# Pairing charges and covering carbon: an antibody Fv against a DUF3037 protein

A surface crowded with charges is awkward to bind, because every polar group that a binder buries gives up water and needs a partner in return. The site on this DUF3037 domain-containing protein from Actinomycetes poses that problem, mixing acidic, basic and nonpolar side chains across helices, strands and loops.

Target: MAARSAGQAGSAAVNEGTCAERDVFEYALLRVVPRVERGETMNAGVVLYCRARSLVVARTHLDEDRLRALDPHADPVGVRAALHAAERVCDGGDAAGQAAGDAPGSRFRWLVAPRSTVVQPGPVHTGLTCDPEAEAERLLELLVR

Starting design: VH: QVQLVQSGGGVVQPGRSLKLSCLASGYNFEDQFYNWVKQRPGRGLEWIGRILPGSGYSHYNQDFKDRFTISRDKSKNTLYLQMNSLRPEDTAVYYCARTRYQSLADWGQGTLVTVSS VL: DIQMTQSPSTLSASVGDRVTITCKASENVDYYLSWYQQKPGKAPKLLIYGASELDTGVPSRFSGSGSGTDFTLTISSLQPDDFATYYCGQFRYYRYTFGQGTKVEVK

The prefixes H: and L: mark the binder's heavy and light chains, and target residues have no prefix. Numbering runs sequentially along each chain rather than following an antibody scheme. All structures and outcomes here are computed, and none has been tested at the bench. Each variant is made from the best design so far and compared with it.

## 1. L:E53D

L:E53, in CDR-L2, forms a salt bridge with R88 on a target helix. Shortening it to aspartate is expected to make little difference, and the glutamate stays. The aspartate hydrogen-bonds to H84 instead, so one polar contact probably compensates for the other.

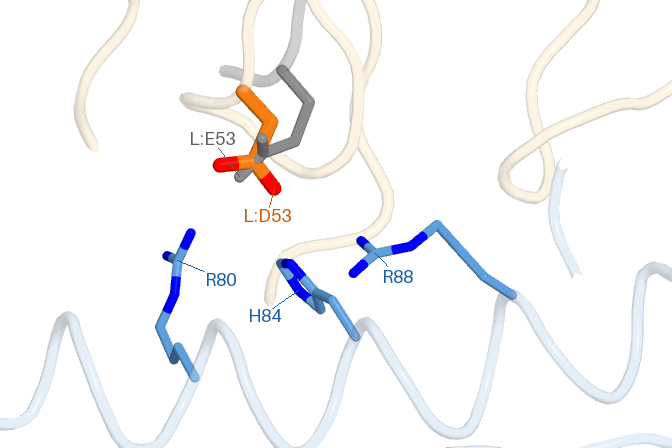
L:E53D near R80, H84 and R88, with the old side chain gray, the new one orange and target residues blue. Only one of the repeated predictions is pictured each time, with dashes for its possible hydrogen bonds; the text goes by what most predictions agree on, which may be fewer bonds.

## 2. L:Y31H

L:Y31, in CDR-L1, only grazes H84. Histidine here is expected to help, and the change is carried forward. The smaller ring packs on H84 and hydrogen-bonds to H84 and E87, while H:Q102 gains bonds to E87 and D91. A compact polar side chain seems to suit this helix face better than tyrosine.

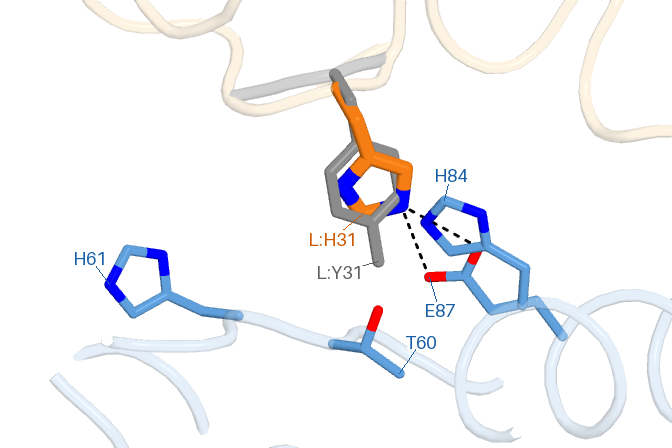
L:Y31H with target residues T60, H61, H84 and E87.

## 3. H:Q32N

H:Q32, in CDR-H1, hydrogen-bonds to the backbone of D91. With asparagine, predicted binding is about the same, and the change is not kept. The shorter amide scarcely reaches D91, which suggests that the original bond contributes little.

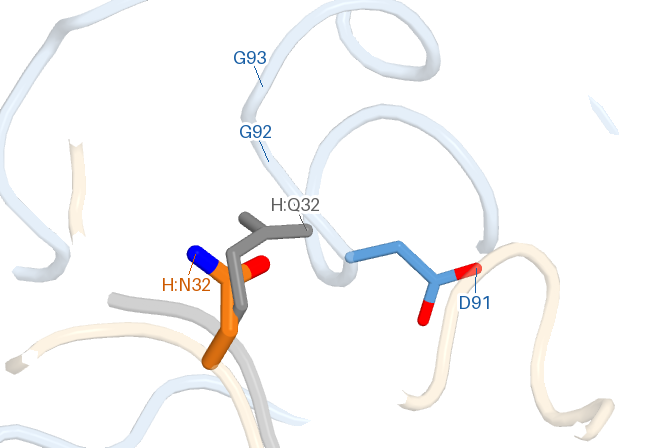
H:Q32N beside D91, G92 and G93.

## 4. L:R92S

L:R92, in CDR-L3, forms salt bridges with E137 and E141 and a backbone hydrogen bond to R59, but lies near the like charge of R145. Serine is expected neither to help nor to hurt, so arginine remains.

Serine barely meets R59, and H:Q102 loses hydrogen bonds, while L:D30 gains one to H61 and L:Y94 one to D131. These gains and relief from repulsion may offset the lost salt bridges.

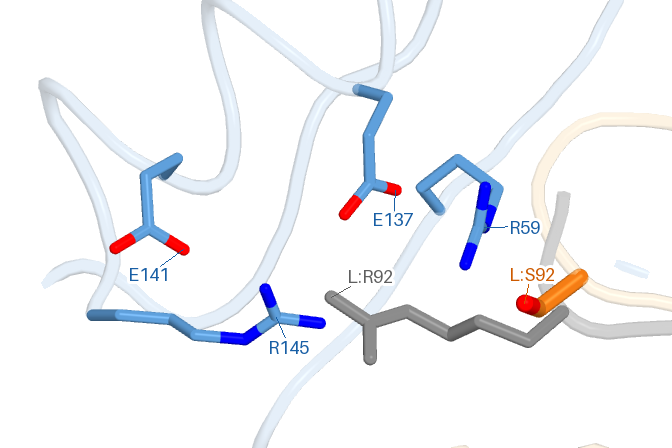
L:R92S among R59, E137, E141 and R145.

## 5. L:Y94F

L:Y94, in CDR-L3, hydrogen-bonds to R59 and packs on R59 and E133. Removing its hydroxyl is expected to help, and this variant becomes the best design so far.

Phenylalanine packs on V57 as well as R59 and E133. L:D30 gains a bond to H61, although H:Q32 and H:Q102 each lose one. Charged side chains have nonpolar stems, and these stems, together with V57, plausibly favor a plain ring that is cheaper to bury.

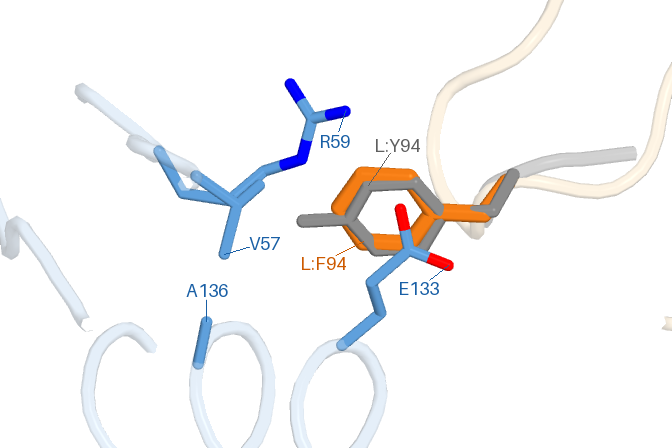
L:Y94F with V57, R59, E133 and A136.

## 6. H:D31E

H:D31, in CDR-H1, rests on P104. Lengthening it to glutamate is expected to be neutral, and the change is set aside. Glutamate keeps the proline contact and adds a salt bridge with R107, which may be worth little more than the hydration it replaces.

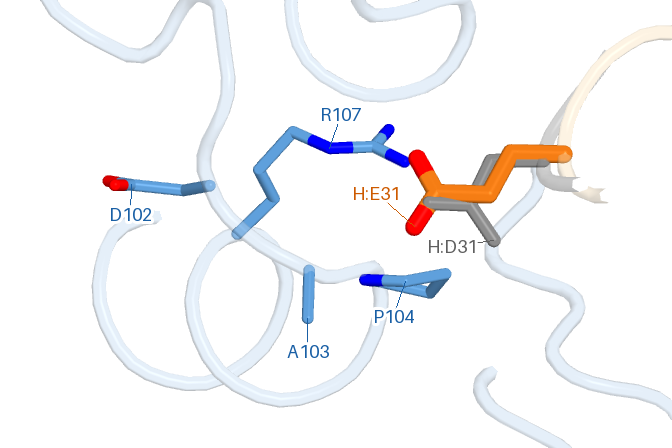
H:D31E near D102, A103, P104 and R107.

## 7. H:Y101L and L:F94Y

H:Y101, in CDR-H3, packs on R88 and A95 and bonds to D91 through its backbone, while L:F94 covers V57, R59 and E133. Together, these changes are expected to hurt, and neither is kept.

Leucine retains R88 and the backbone bond but loses A95. The restored tyrosine trades V57 for a hydrogen bond to R59. Since that undoes the favorable change of variant 5, it could explain the loss, leaving the leucine's effect uncertain.

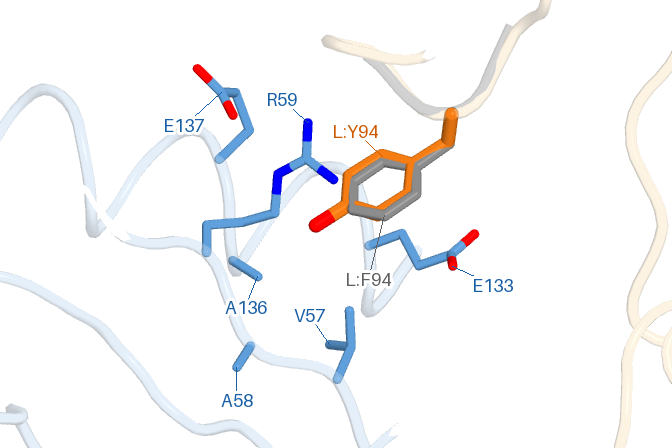
L:F94Y with V57, A58, R59, E133, A136 and E137.

## 8. H:D31N and H:R50V

H:D31 lies against P104, and H:R50, in CDR-H2, forms a salt bridge with E133. This variant is expected to hurt binding greatly and is dropped. The modelled pose is too uncertain to show new contacts. Depriving E133 of its countercharge is a plausible cause, but the two changes cannot be separated.

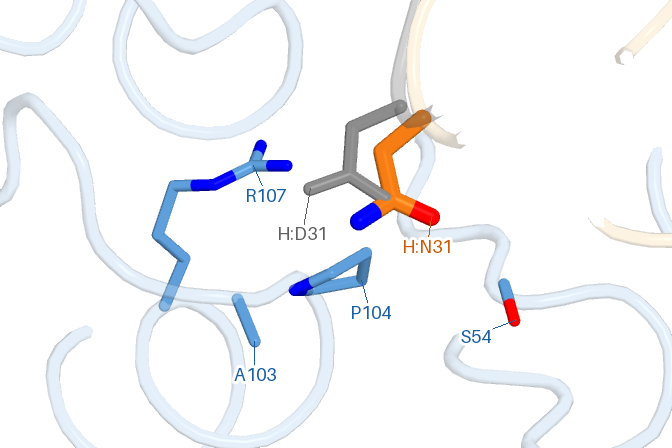
H:D31N laid onto the earlier design's pose, near S54, A103, P104 and R107.

## 9. H:F33W

H:F33, in CDR-H1, packs on L55 and E133. Tryptophan is expected to leave binding much as it is, so phenylalanine stays. The larger ring keeps L55 but not E133, and H:Y57 loses contacts with D131, P132 and E133. The extra bulk appears tolerated, perhaps because L55 remains covered.

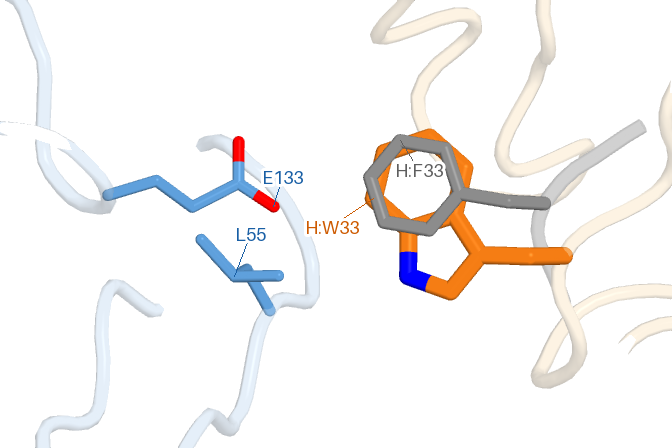
H:F33W beside L55 and E133.

## 10. H:H59Y and L:Y32K

H:H59, in CDR-H2, lightly touches D131 and E133. L:Y32, in CDR-L1, packs on and hydrogen-bonds to R59 and E87, and also bonds to the backbone of T60. The pair of changes is expected to hurt severely and is discarded.

No reliable pose emerges. Lysine would remove a well-connected ring and bring positive charge close to R59, though the bulkier tyrosine at H:59 may also be responsible.

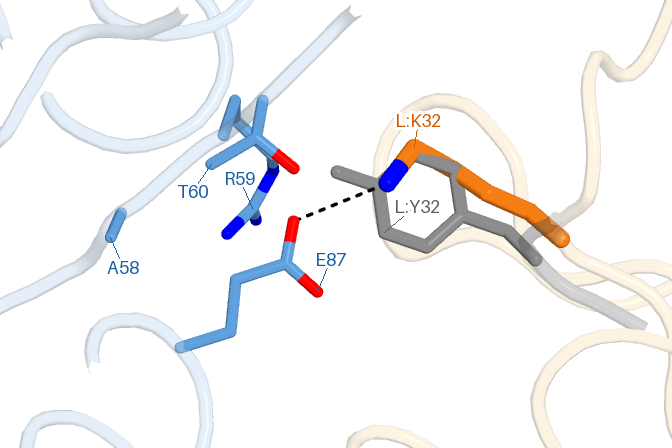
L:Y32K with A58, R59, T60 and E87.

## 11. L:H31N and L:Y93N

L:H31 packs on T60 and H84 and hydrogen-bonds to H84 and E87, while L:Y93, in CDR-L3, packs on E137. Asparagine at both positions is expected to have little net effect, and the best design so far stands.

L:N31 only brushes R80 and H84, and L:N93 does the same to R59 and E137. Meanwhile H:H59 gains packing and a hydrogen bond with E133. This may compensate, but the histidine's own bonds appear not to be indispensable.

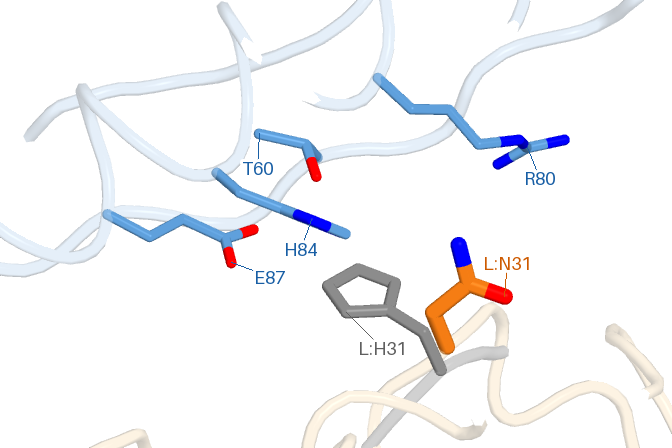
L:H31N near T60, R80, H84 and E87.

## 12. H:H59Y and L:F94E

H:H59 sits at the fringe of D131 and E133, and L:F94 packs on V57, R59 and E133. The combination is expected to hurt badly and is not adopted.

The pose shifts, both new side chains make only glancing contacts, and H:Y57 comes away from L55 and E133. Glutamate probably fits poorly because it removes the ring and puts an acid beside E133. However, H:H59Y is shared with variant 10 and could contribute to both losses.

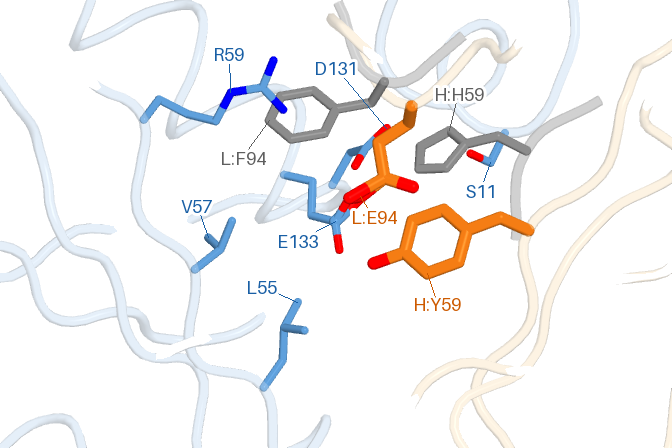
L:F94E and H:H59Y with S11, L55, V57, R59, D131 and E133.

## 13. H:F33Y and L:Y32F

H:F33 packs on L55 and E133, while L:Y32 links R59, T60 and E87. Adding a hydroxyl to the first ring and removing it from the second is expected to hurt a great deal, so both stay as they were.

H:Y33 keeps its packing and gains a hydrogen bond to E133. L:F32 still packs on R59 but loses the tyrosine's hydrogen bonds and its contact with E87. That makes the missing hydroxyl the likelier cause, although neither change is tested alone.

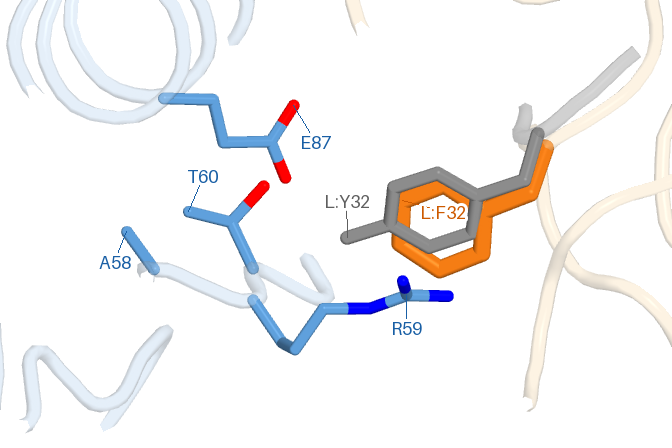
L:Y32F beside A58, R59, T60 and E87.

## 14. H:L52F

H:L52, in CDR-H2, packs on L55 in a target strand. On its own, phenylalanine is expected to hurt sharply, and leucine is retained. The ring lies against S54 and P104 instead of L55. H:D31 loses P104, and H:Y57 loses its packing on P132 and E133. The larger side chain probably cannot fit the leucine's space and unsettles its neighbors.

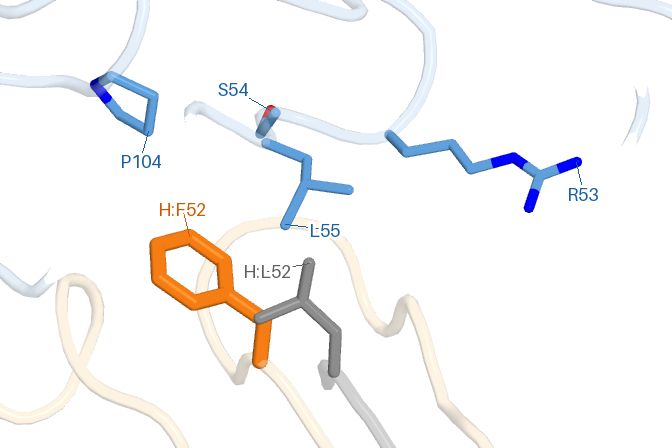
H:L52F with R53, S54, L55 and P104.

## 15. L:H31L

L:H31 packs on T60 and H84, with hydrogen bonds to H84 and E87. Leucine is expected to hurt, so histidine stays. The new side chain just skims R80, while L:Y32 loses its packing on E87 and H:Y101 on A95. Given that asparagine is tolerated in variant 11, the trouble may be a nonpolar group in polar surroundings, more than any particular lost bond.

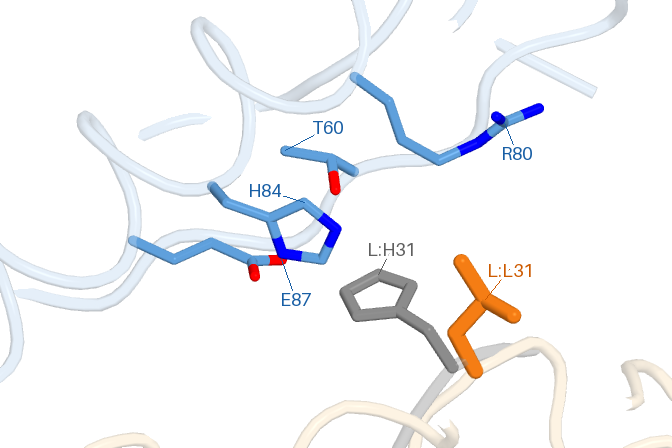
L:H31L near T60, R80, H84 and E87.

## 16. H:G54A and L:Y93R

H:G54, in CDR-H2, has no steady target contact, and L:Y93 packs on E137. These changes together are expected to help, and both are carried forward.

Alanine only grazes S54, and arginine only grazes E137, so their direct contacts do not explain the gain. Elsewhere, H:H59 gains a hydrogen bond to D131 and H:Q102 one to E87. Alanine might steady its loop, and arginine might suit the nearby acids, but neither can be credited individually.

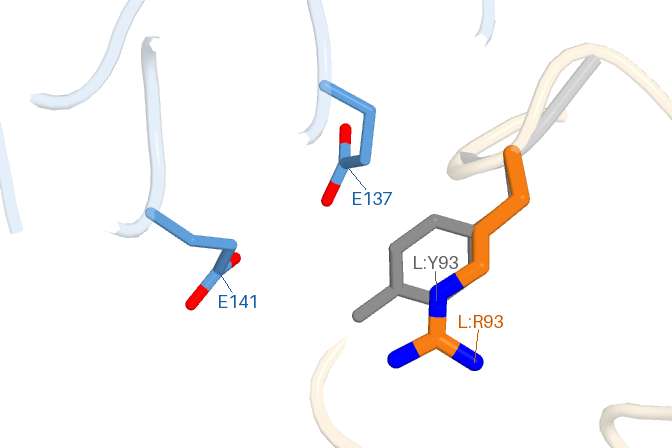
L:Y93R beside E137 and E141.

## What this target wants from a binder

Variant 16 is the best design overall, carrying H:G54A, L:Y31H, L:Y93R and L:Y94F. Its modelled interface is confident, and it is predicted to bind far better than the starting design.

Final design: VH: QVQLVQSGGGVVQPGRSLKLSCLASGYNFEDQFYNWVKQRPGRGLEWIGRILPASGYSHYNQDFKDRFTISRDKSKNTLYLQMNSLRPEDTAVYYCARTRYQSLADWGQGTLVTVSS VL: DIQMTQSPSTLSASVGDRVTITCKASENVDHYLSWYQQKPGKAPKLLIYGASELDTGVPSRFSGSGSGTDFTLTISSLQPDDFATYYCGQFRRFRYTFGQGTKVEVK

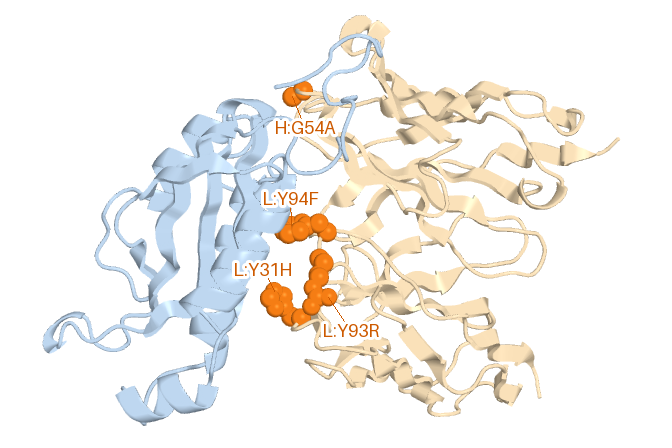
The whole final complex, with the target pale blue, the binder pale orange and side chains that differ from the start as orange spheres.

The predictions favor nonpolar cover for the target's strand: leucine at H:52 and phenylalanine or tryptophan at H:33 against L55, and phenylalanine at L:94 against V57 and the stems of R59 and E133. Around H84 and E87 they favor polar groups, with histidine at L:31 and, on less direct evidence, tyrosine at L:32.

In the model, H:R50, H:Y57 and H:H59 serve the acidic patch of D131 and E133, while H:Y101 covers R88 and H:Q102 links R59 and E87. Alanine at H:54 and arginine at L:93 are supported only as a pair. Salt bridges at H:31, L:53 and L:92 can be added or given up with little predicted effect.

The clearest things to avoid are phenylalanine at H:52, leucine at L:31 and a hydroxyl on the ring at L:94. Combined changes also caution against an acid at L:94, tyrosine at H:59, and replacing H:R50 or L:Y32.